# Substitutions in a minibinder designed against Mini-ribonuclease 3

The target is Mini-ribonuclease 3 from Oscillospiraceae.

Target sequence: MTTGGTVTLEIENITNAKQMSPLTLAFLGDAVFELMVRERLIQKGNAPVNKLHKQAVKMVCAAAQAQAVQVLMPFLTEEEAAVYKRGRNTHNNVPKNADPAEYRAATGLETLFGFLHVKGDTNRVRELFEAICNHMQD

Starting binder sequence: QEEPFSEQDLLYFFEDVRAYTGGFKYLVLDYIKKYGDDPEKIKELAKEAFEEMLKKIEKAFEELLKKIEAQ

All structures and outcomes described here are computed predictions, not experimental measurements.

## Tyr26Thr

It seems that Tyr26Thr, when placed in the starting design, which serves as the initial reference, is unfavorable to predicted binding. Tyr26, in the binder's first helix, forms a hydrogen bond with target Gln67 and lies against Gln67, Gln70, Val71 and His135. Threonine keeps the contact with His135 and gains one with Phe75, but loses the rest. Its short, branched side chain probably cannot cover the surface that the aromatic ring spans, or bring a hydroxyl within reach of Gln67.

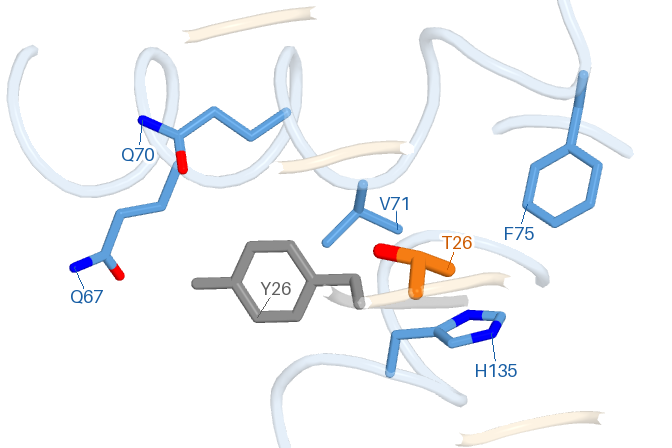
Tyr26Thr is shown with the old side chain in gray, the new one in orange, and target residues Gln67, Gln70, Val71, Phe75 and His135 in blue. Here and below, any dashes link polar atoms that lie close in one sampled model; the text counts only contacts that most of the models share.

## Lys56Met

For this binder, Lys56Met is predicted to hinder binding. Lys56, in the binder's second helix, only grazes target Met73 and Pro74, and the methionine makes no persistent contact with the target. The substitution removes a positive charge, but so small a change in contacts does not explain the result.

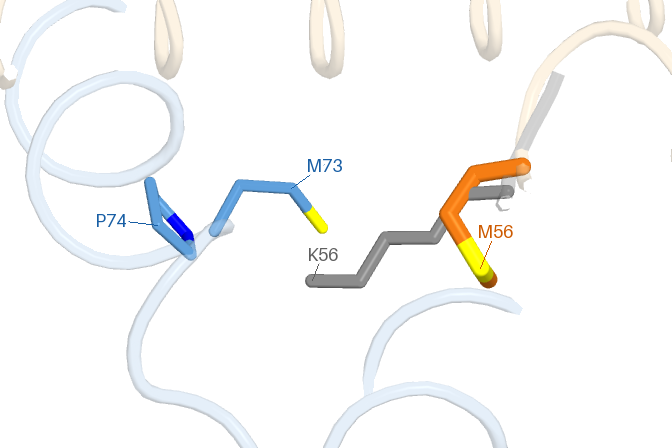
Lys56Met is shown with target Met73 and Pro74.

## Tyr26Lys

Within the binder, the Tyr26Lys change sharply decreases its computed affinity for the target. No reliable bound arrangement emerges, so the lysine's contacts cannot be described. A flexible, charged chain is probably a poor replacement for the flat ring that covers target Gln70, Val71 and His135.

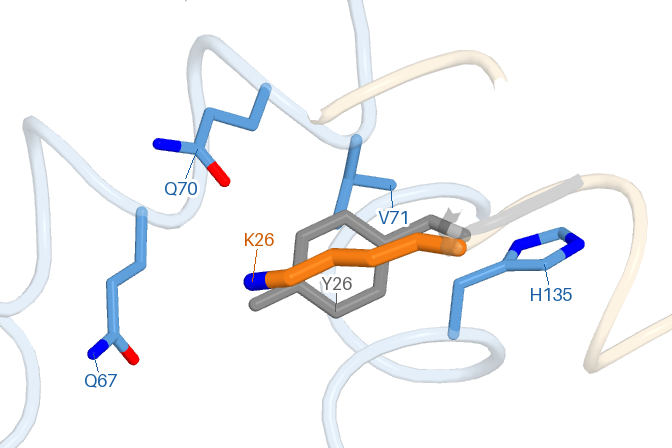
Tyr26Lys is shown with target Gln67, Gln70, Val71 and His135.

## Tyr26Asp

In the reference, Tyr26Asp appears highly unfavorable to predicted binding. The binder's position on the target again becomes uncertain. Aspartate is short and costly to strip of water, which likely suits it poorly to the partly nonpolar surface around target Val71. Since a small neutral residue and residues of either charge all fall short, the site seems to favor the ring and hydroxyl of tyrosine.

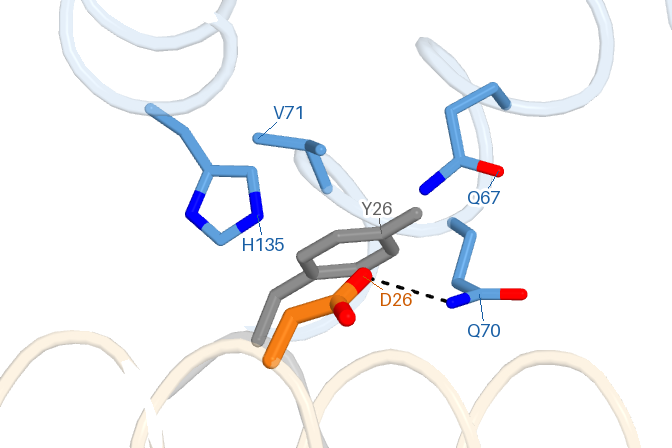
Tyr26Asp is shown with target Gln67, Gln70, Val71 and His135.

## Asp16Thr

Asp16Thr is expected to hinder binding severely. In the reference, Asp16 on the binder's first helix forms salt bridges with target Lys85 and Arg88, whereas the variant yields no dependable model of the complex. Threonine can form hydrogen bonds but has no charge to offer these basic residues, and the missing ion pairs are a plausible cause of the decline.

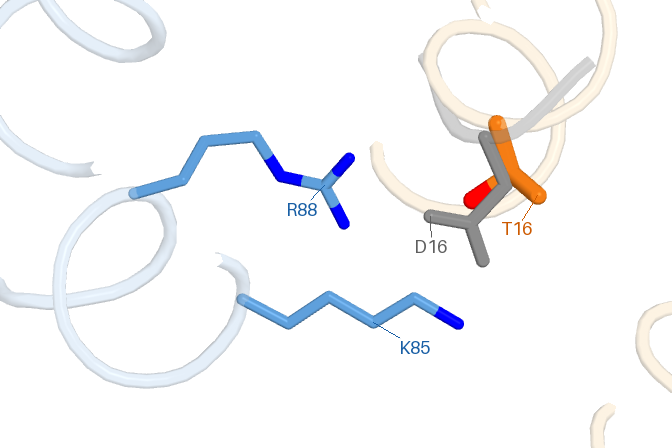
Asp16Thr is overlaid on the reference's bound position, with target Lys85 and Arg88.

## Glu15Gln

The Glu15Gln change greatly decreases the binder's modelled affinity for the target. Glu15, also in the first helix, rests against target Arg88 and forms salt bridges with Arg88 and Arg104. With glutamine, the binder cannot be placed with confidence. Because the amide nearly matches glutamate in size and shape, the comparison points to negative charge as the important property.

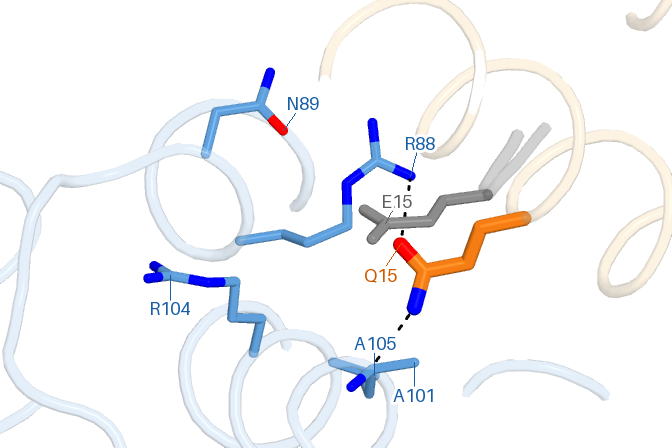
Glu15Gln is shown with target Arg88, Asn89, Ala101, Arg104 and Ala105.

## Lys59Arg

It seems that Lys59Arg is inconsequential for predicted binding. Lys59, in the binder's second helix, makes only glancing contact with target Glu78, while arginine forms a salt bridge with it. An ion pair at the edge of an interface may gain little over the same groups in water, which could explain why the added contact brings no clear benefit. The reference keeps Lys59.

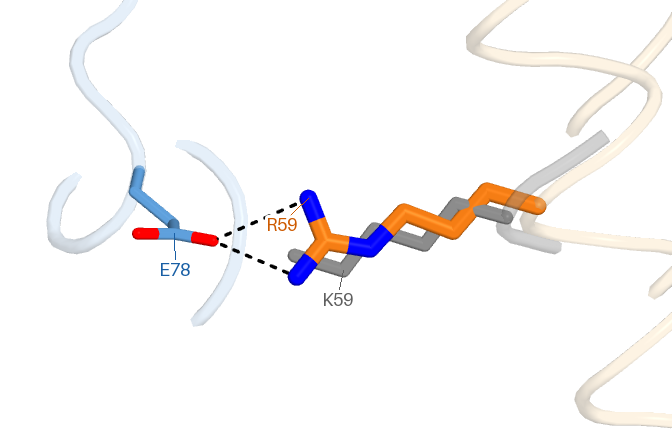
Lys59Arg is shown with target Glu78.

## Glu15Pro

For this binder, Glu15Pro is predicted to be a major hindrance to binding. The variant has no well-defined position on the target. Proline removes the carboxylate that pairs with target Arg88 and Arg104, and it lacks the backbone amide hydrogen that a helix needs. It may therefore distort the first helix, although the loss of charge alone could account for the outcome.

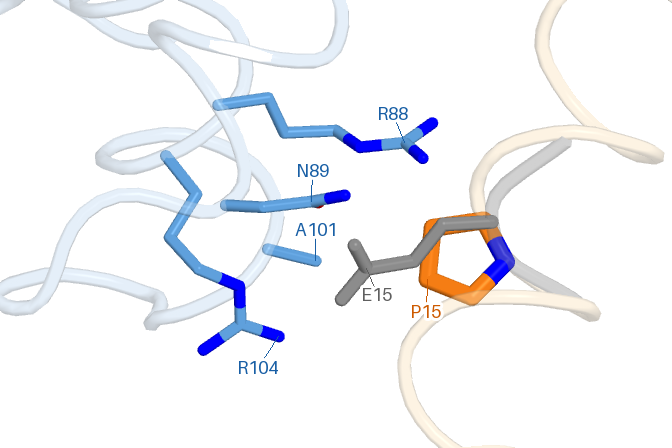
Glu15Pro is overlaid on the reference's bound position, with target Arg88, Asn89, Ala101 and Arg104.

## Glu15Lys

Within the binder, the Glu15Lys change steeply lowers its computed affinity for the target. Here too, the modelled complex is too uncertain for contacts to be assigned. Lysine is well tolerated in helices, so the likelier problem is electrostatic: in the reference arrangement, it would replace attraction to target Arg88 and Arg104 with repulsion.

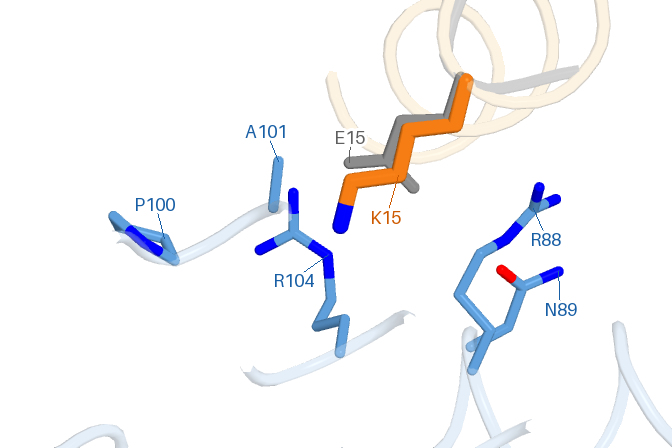
Glu15Lys is overlaid on the reference's bound position, with target Arg88, Asn89, Pro100, Ala101 and Arg104.

## Ala19Glu

Ala19Glu, when placed in the reference, appears favorable to predicted binding. Ala19, in the binder's first helix, contacts only target Met73. Glutamate keeps that contact, extends to Val69 and Tyr84, and forms a hydrogen bond with Tyr84 and a salt bridge with Arg88. Binder Glu15 stops resting against Arg88 but retains its salt bridges.

Both parts of the new side chain seem to be useful, with the methylene groups covering nonpolar surface and the carboxylate reaching polar partners beyond it. This variant becomes the reference.

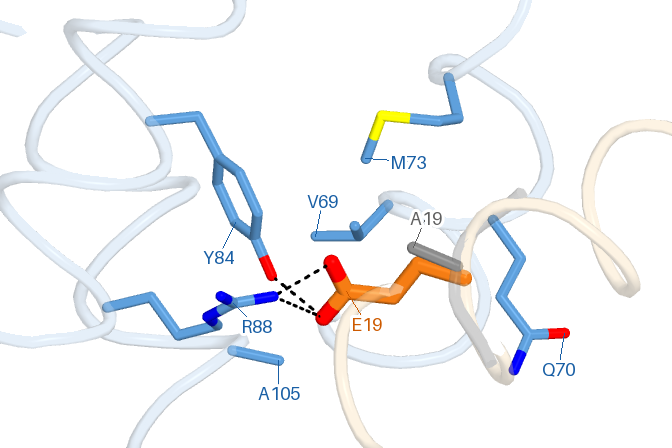
Ala19Glu is shown with target Val69, Gln70, Met73, Tyr84, Arg88 and Ala105.

## Gly23Ile

Gly23Ile is expected to hinder binding strongly. Gly23, in the binder's first helix, just brushes target Gln70 and Pro74, and the isoleucine variant has no trustworthy bound arrangement. The helix probably passes too close to the target here to admit a bulky, branched side chain. Sparse contacts at a glycine need not mean that there is room to fill.

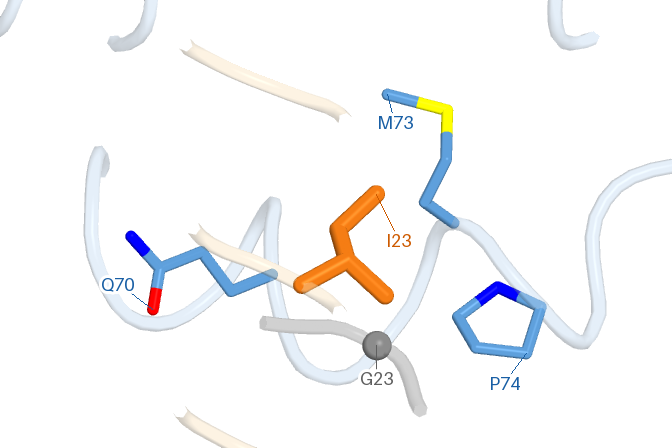
Gly23Ile is shown with target Gln70, Met73 and Pro74.

## Glu19Gln

The Glu19Gln change decreases the binder's modelled affinity for the target. Glutamine still lies against target Val69 and Tyr84 and keeps the hydrogen bond to Tyr84. However, the Met73 contact disappears, and the salt bridge with Arg88 gives way to a hydrogen bond. Farther along the helix, binder Asp30 loses a hydrogen bond to target His135. These differences suggest that the charge of Glu19 contributes alongside its length, and Glu19 is retained.

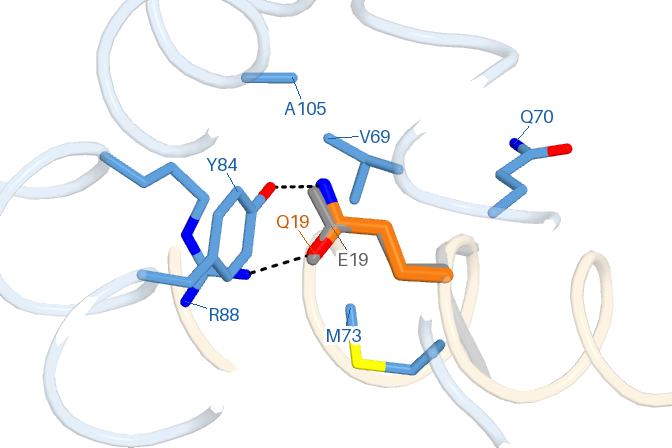
Glu19Gln is shown with target Val69, Gln70, Met73, Tyr84, Arg88 and Ala105.

## Glu15Asp

It seems that Glu15Asp is favorable to predicted binding. Aspartate preserves the salt bridges with target Arg88 and Arg104 and regains the close fit against Arg88 that was lost when Glu19 was introduced. Being shorter and less flexible, it may hold the same charge in a better position now that binder Asp16 and Glu19 both engage that arginine as well. This variant, carrying Asp15 and Glu19, becomes the reference.

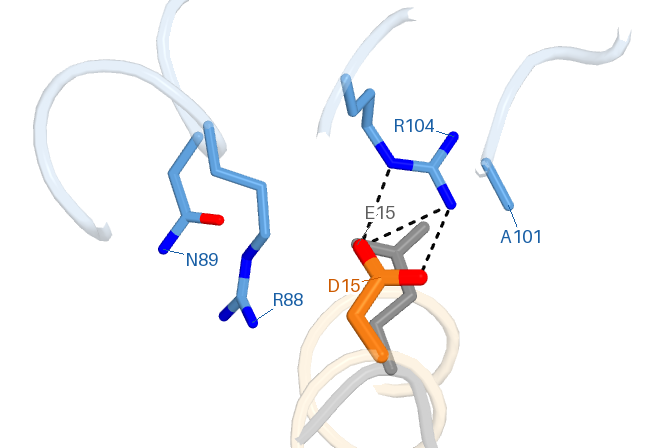
Glu15Asp is shown with target Arg88, Asn89, Ala101 and Arg104.

## Asp15Asn

For this binder, Asp15Asn is predicted to hinder binding substantially. Asparagine remains against target Arg88, but the salt bridges with Arg88 and Arg104 are gone. As with the earlier replacement of glutamate by glutamine, shape is largely preserved while charge is removed. The benefit of aspartate thus appears to depend on its carboxylate, and a short side chain is not enough.

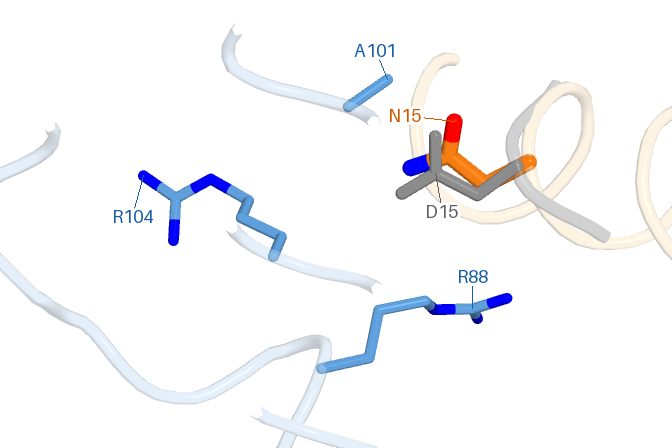
Asp15Asn is shown with target Arg88, Ala101 and Arg104.

## Lys59Tyr

Within the binder, the Lys59Tyr change does not appreciably alter its computed affinity for the target. Neither the lysine in the current reference nor the tyrosine maintains contact with the target. The similar outcomes for lysine, arginine and tyrosine suggest that this second-helix position lies outside the working interface. Lys59 stays in place.

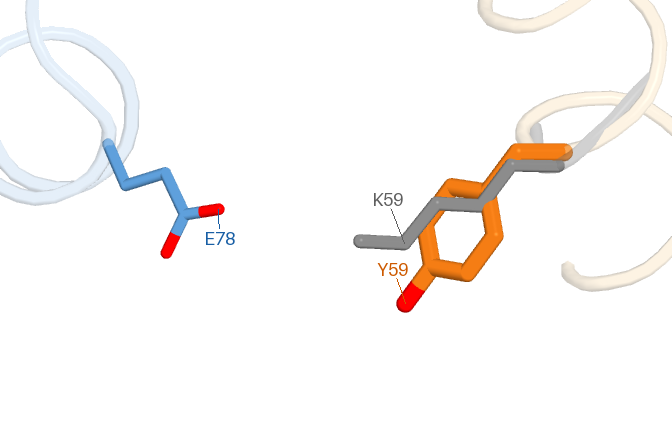
Lys59Tyr is shown with target Glu78.

## Asp15His

In the reference, Asp15His appears very unfavorable to predicted binding. Histidine forms a hydrogen bond with target Arg88 and sits against Arg88 and Ala101, but the salt bridges with Arg88 and Arg104 are lost. The imidazole ring is mostly uncharged at neutral pH, and its new contacts apparently cannot replace the attraction of an anion to the arginines.

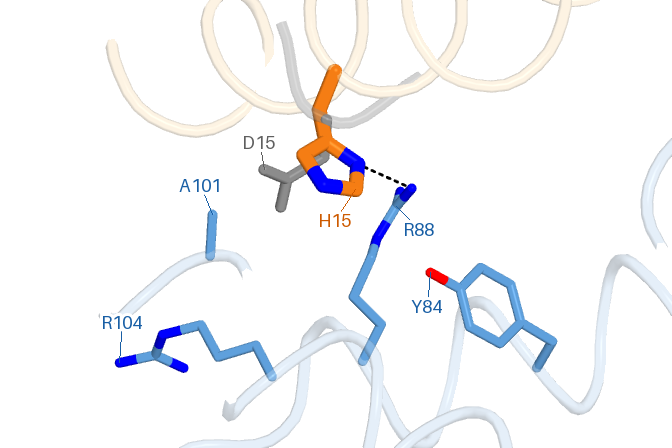
Asp15His is shown with target Tyr84, Arg88, Ala101 and Arg104.

## Asp15Trp

Asp15Trp is expected to hinder binding. Tryptophan gives up the salt bridges and instead lies against target Arg88, Ala101 and Arg104. The decline is smaller than with asparagine or histidine, possibly because the broad indole ring offers partial compensation through its contact with the arginines. The reference keeps Asp15.

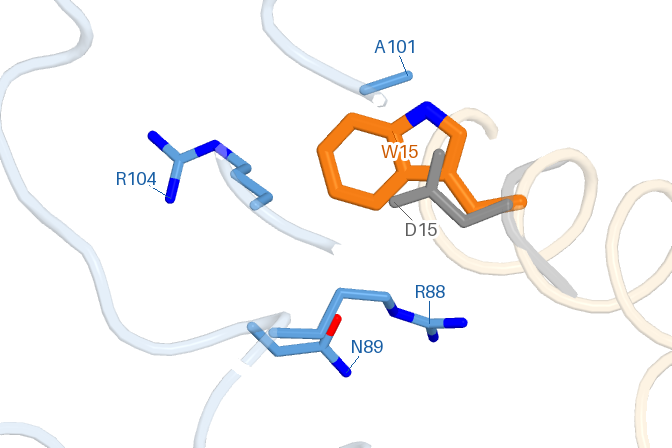
Asp15Trp is shown with target Arg88, Asn89, Ala101 and Arg104.

## The resulting design and what the target favors

The best design overall carries Ala19Glu and Glu15Asp. Its predicted binding is far better than that of the starting design, and its interface is modelled with confidence.

Final binder sequence: QEEPFSEQDLLYFFDDVREYTGGFKYLVLDYIKKYGDDPEKIKELAKEAFEEMLKKIEKAFEELLKKIEAQ

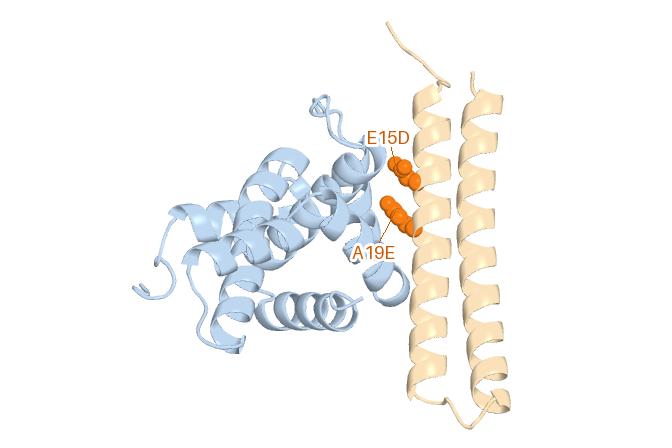
The whole final complex is shown with the target in pale blue, the binder in pale orange, and the substituted side chains Asp15 and Glu19 as orange spheres.

The predictions favor a binder whose first helix presents a cluster of acidic side chains to target Lys85, Arg88 and Arg104. Position 15 calls for a carboxylate, with aspartate preferred to glutamate when Glu19 is present. Asp16 pairs with Lys85 and Arg88. Position 19 favors glutamate, which is long enough to contact Val69, Met73 and Tyr84 while pairing with Arg88.

Farther along that helix, the predictions favor glycine at position 23, close to target Gln70 and Pro74, and tyrosine at position 26, across Gln67, Gln70, Val71 and His135. The remaining contacts come from positions that were not varied, so their preferences are untested. Binder Tyr12 forms a hydrogen bond with the backbone of target Asn89, Tyr20 contacts Met73 and forms a hydrogen bond with Lys85, Leu27 lies against Pro74 and Phe75, and Asp30 forms a hydrogen bond with His135. In the second helix, lysine is preferred to methionine at position 56 for unclear reasons, while position 59 tolerates both replacements tried.

The predictions argue against removing negative charge from binder positions 15, 16 or 19, even with a similarly shaped amide at 15 or 19. They also disfavor lysine or proline at position 15, a bulky residue at position 23, and a small or charged residue in place of Tyr26.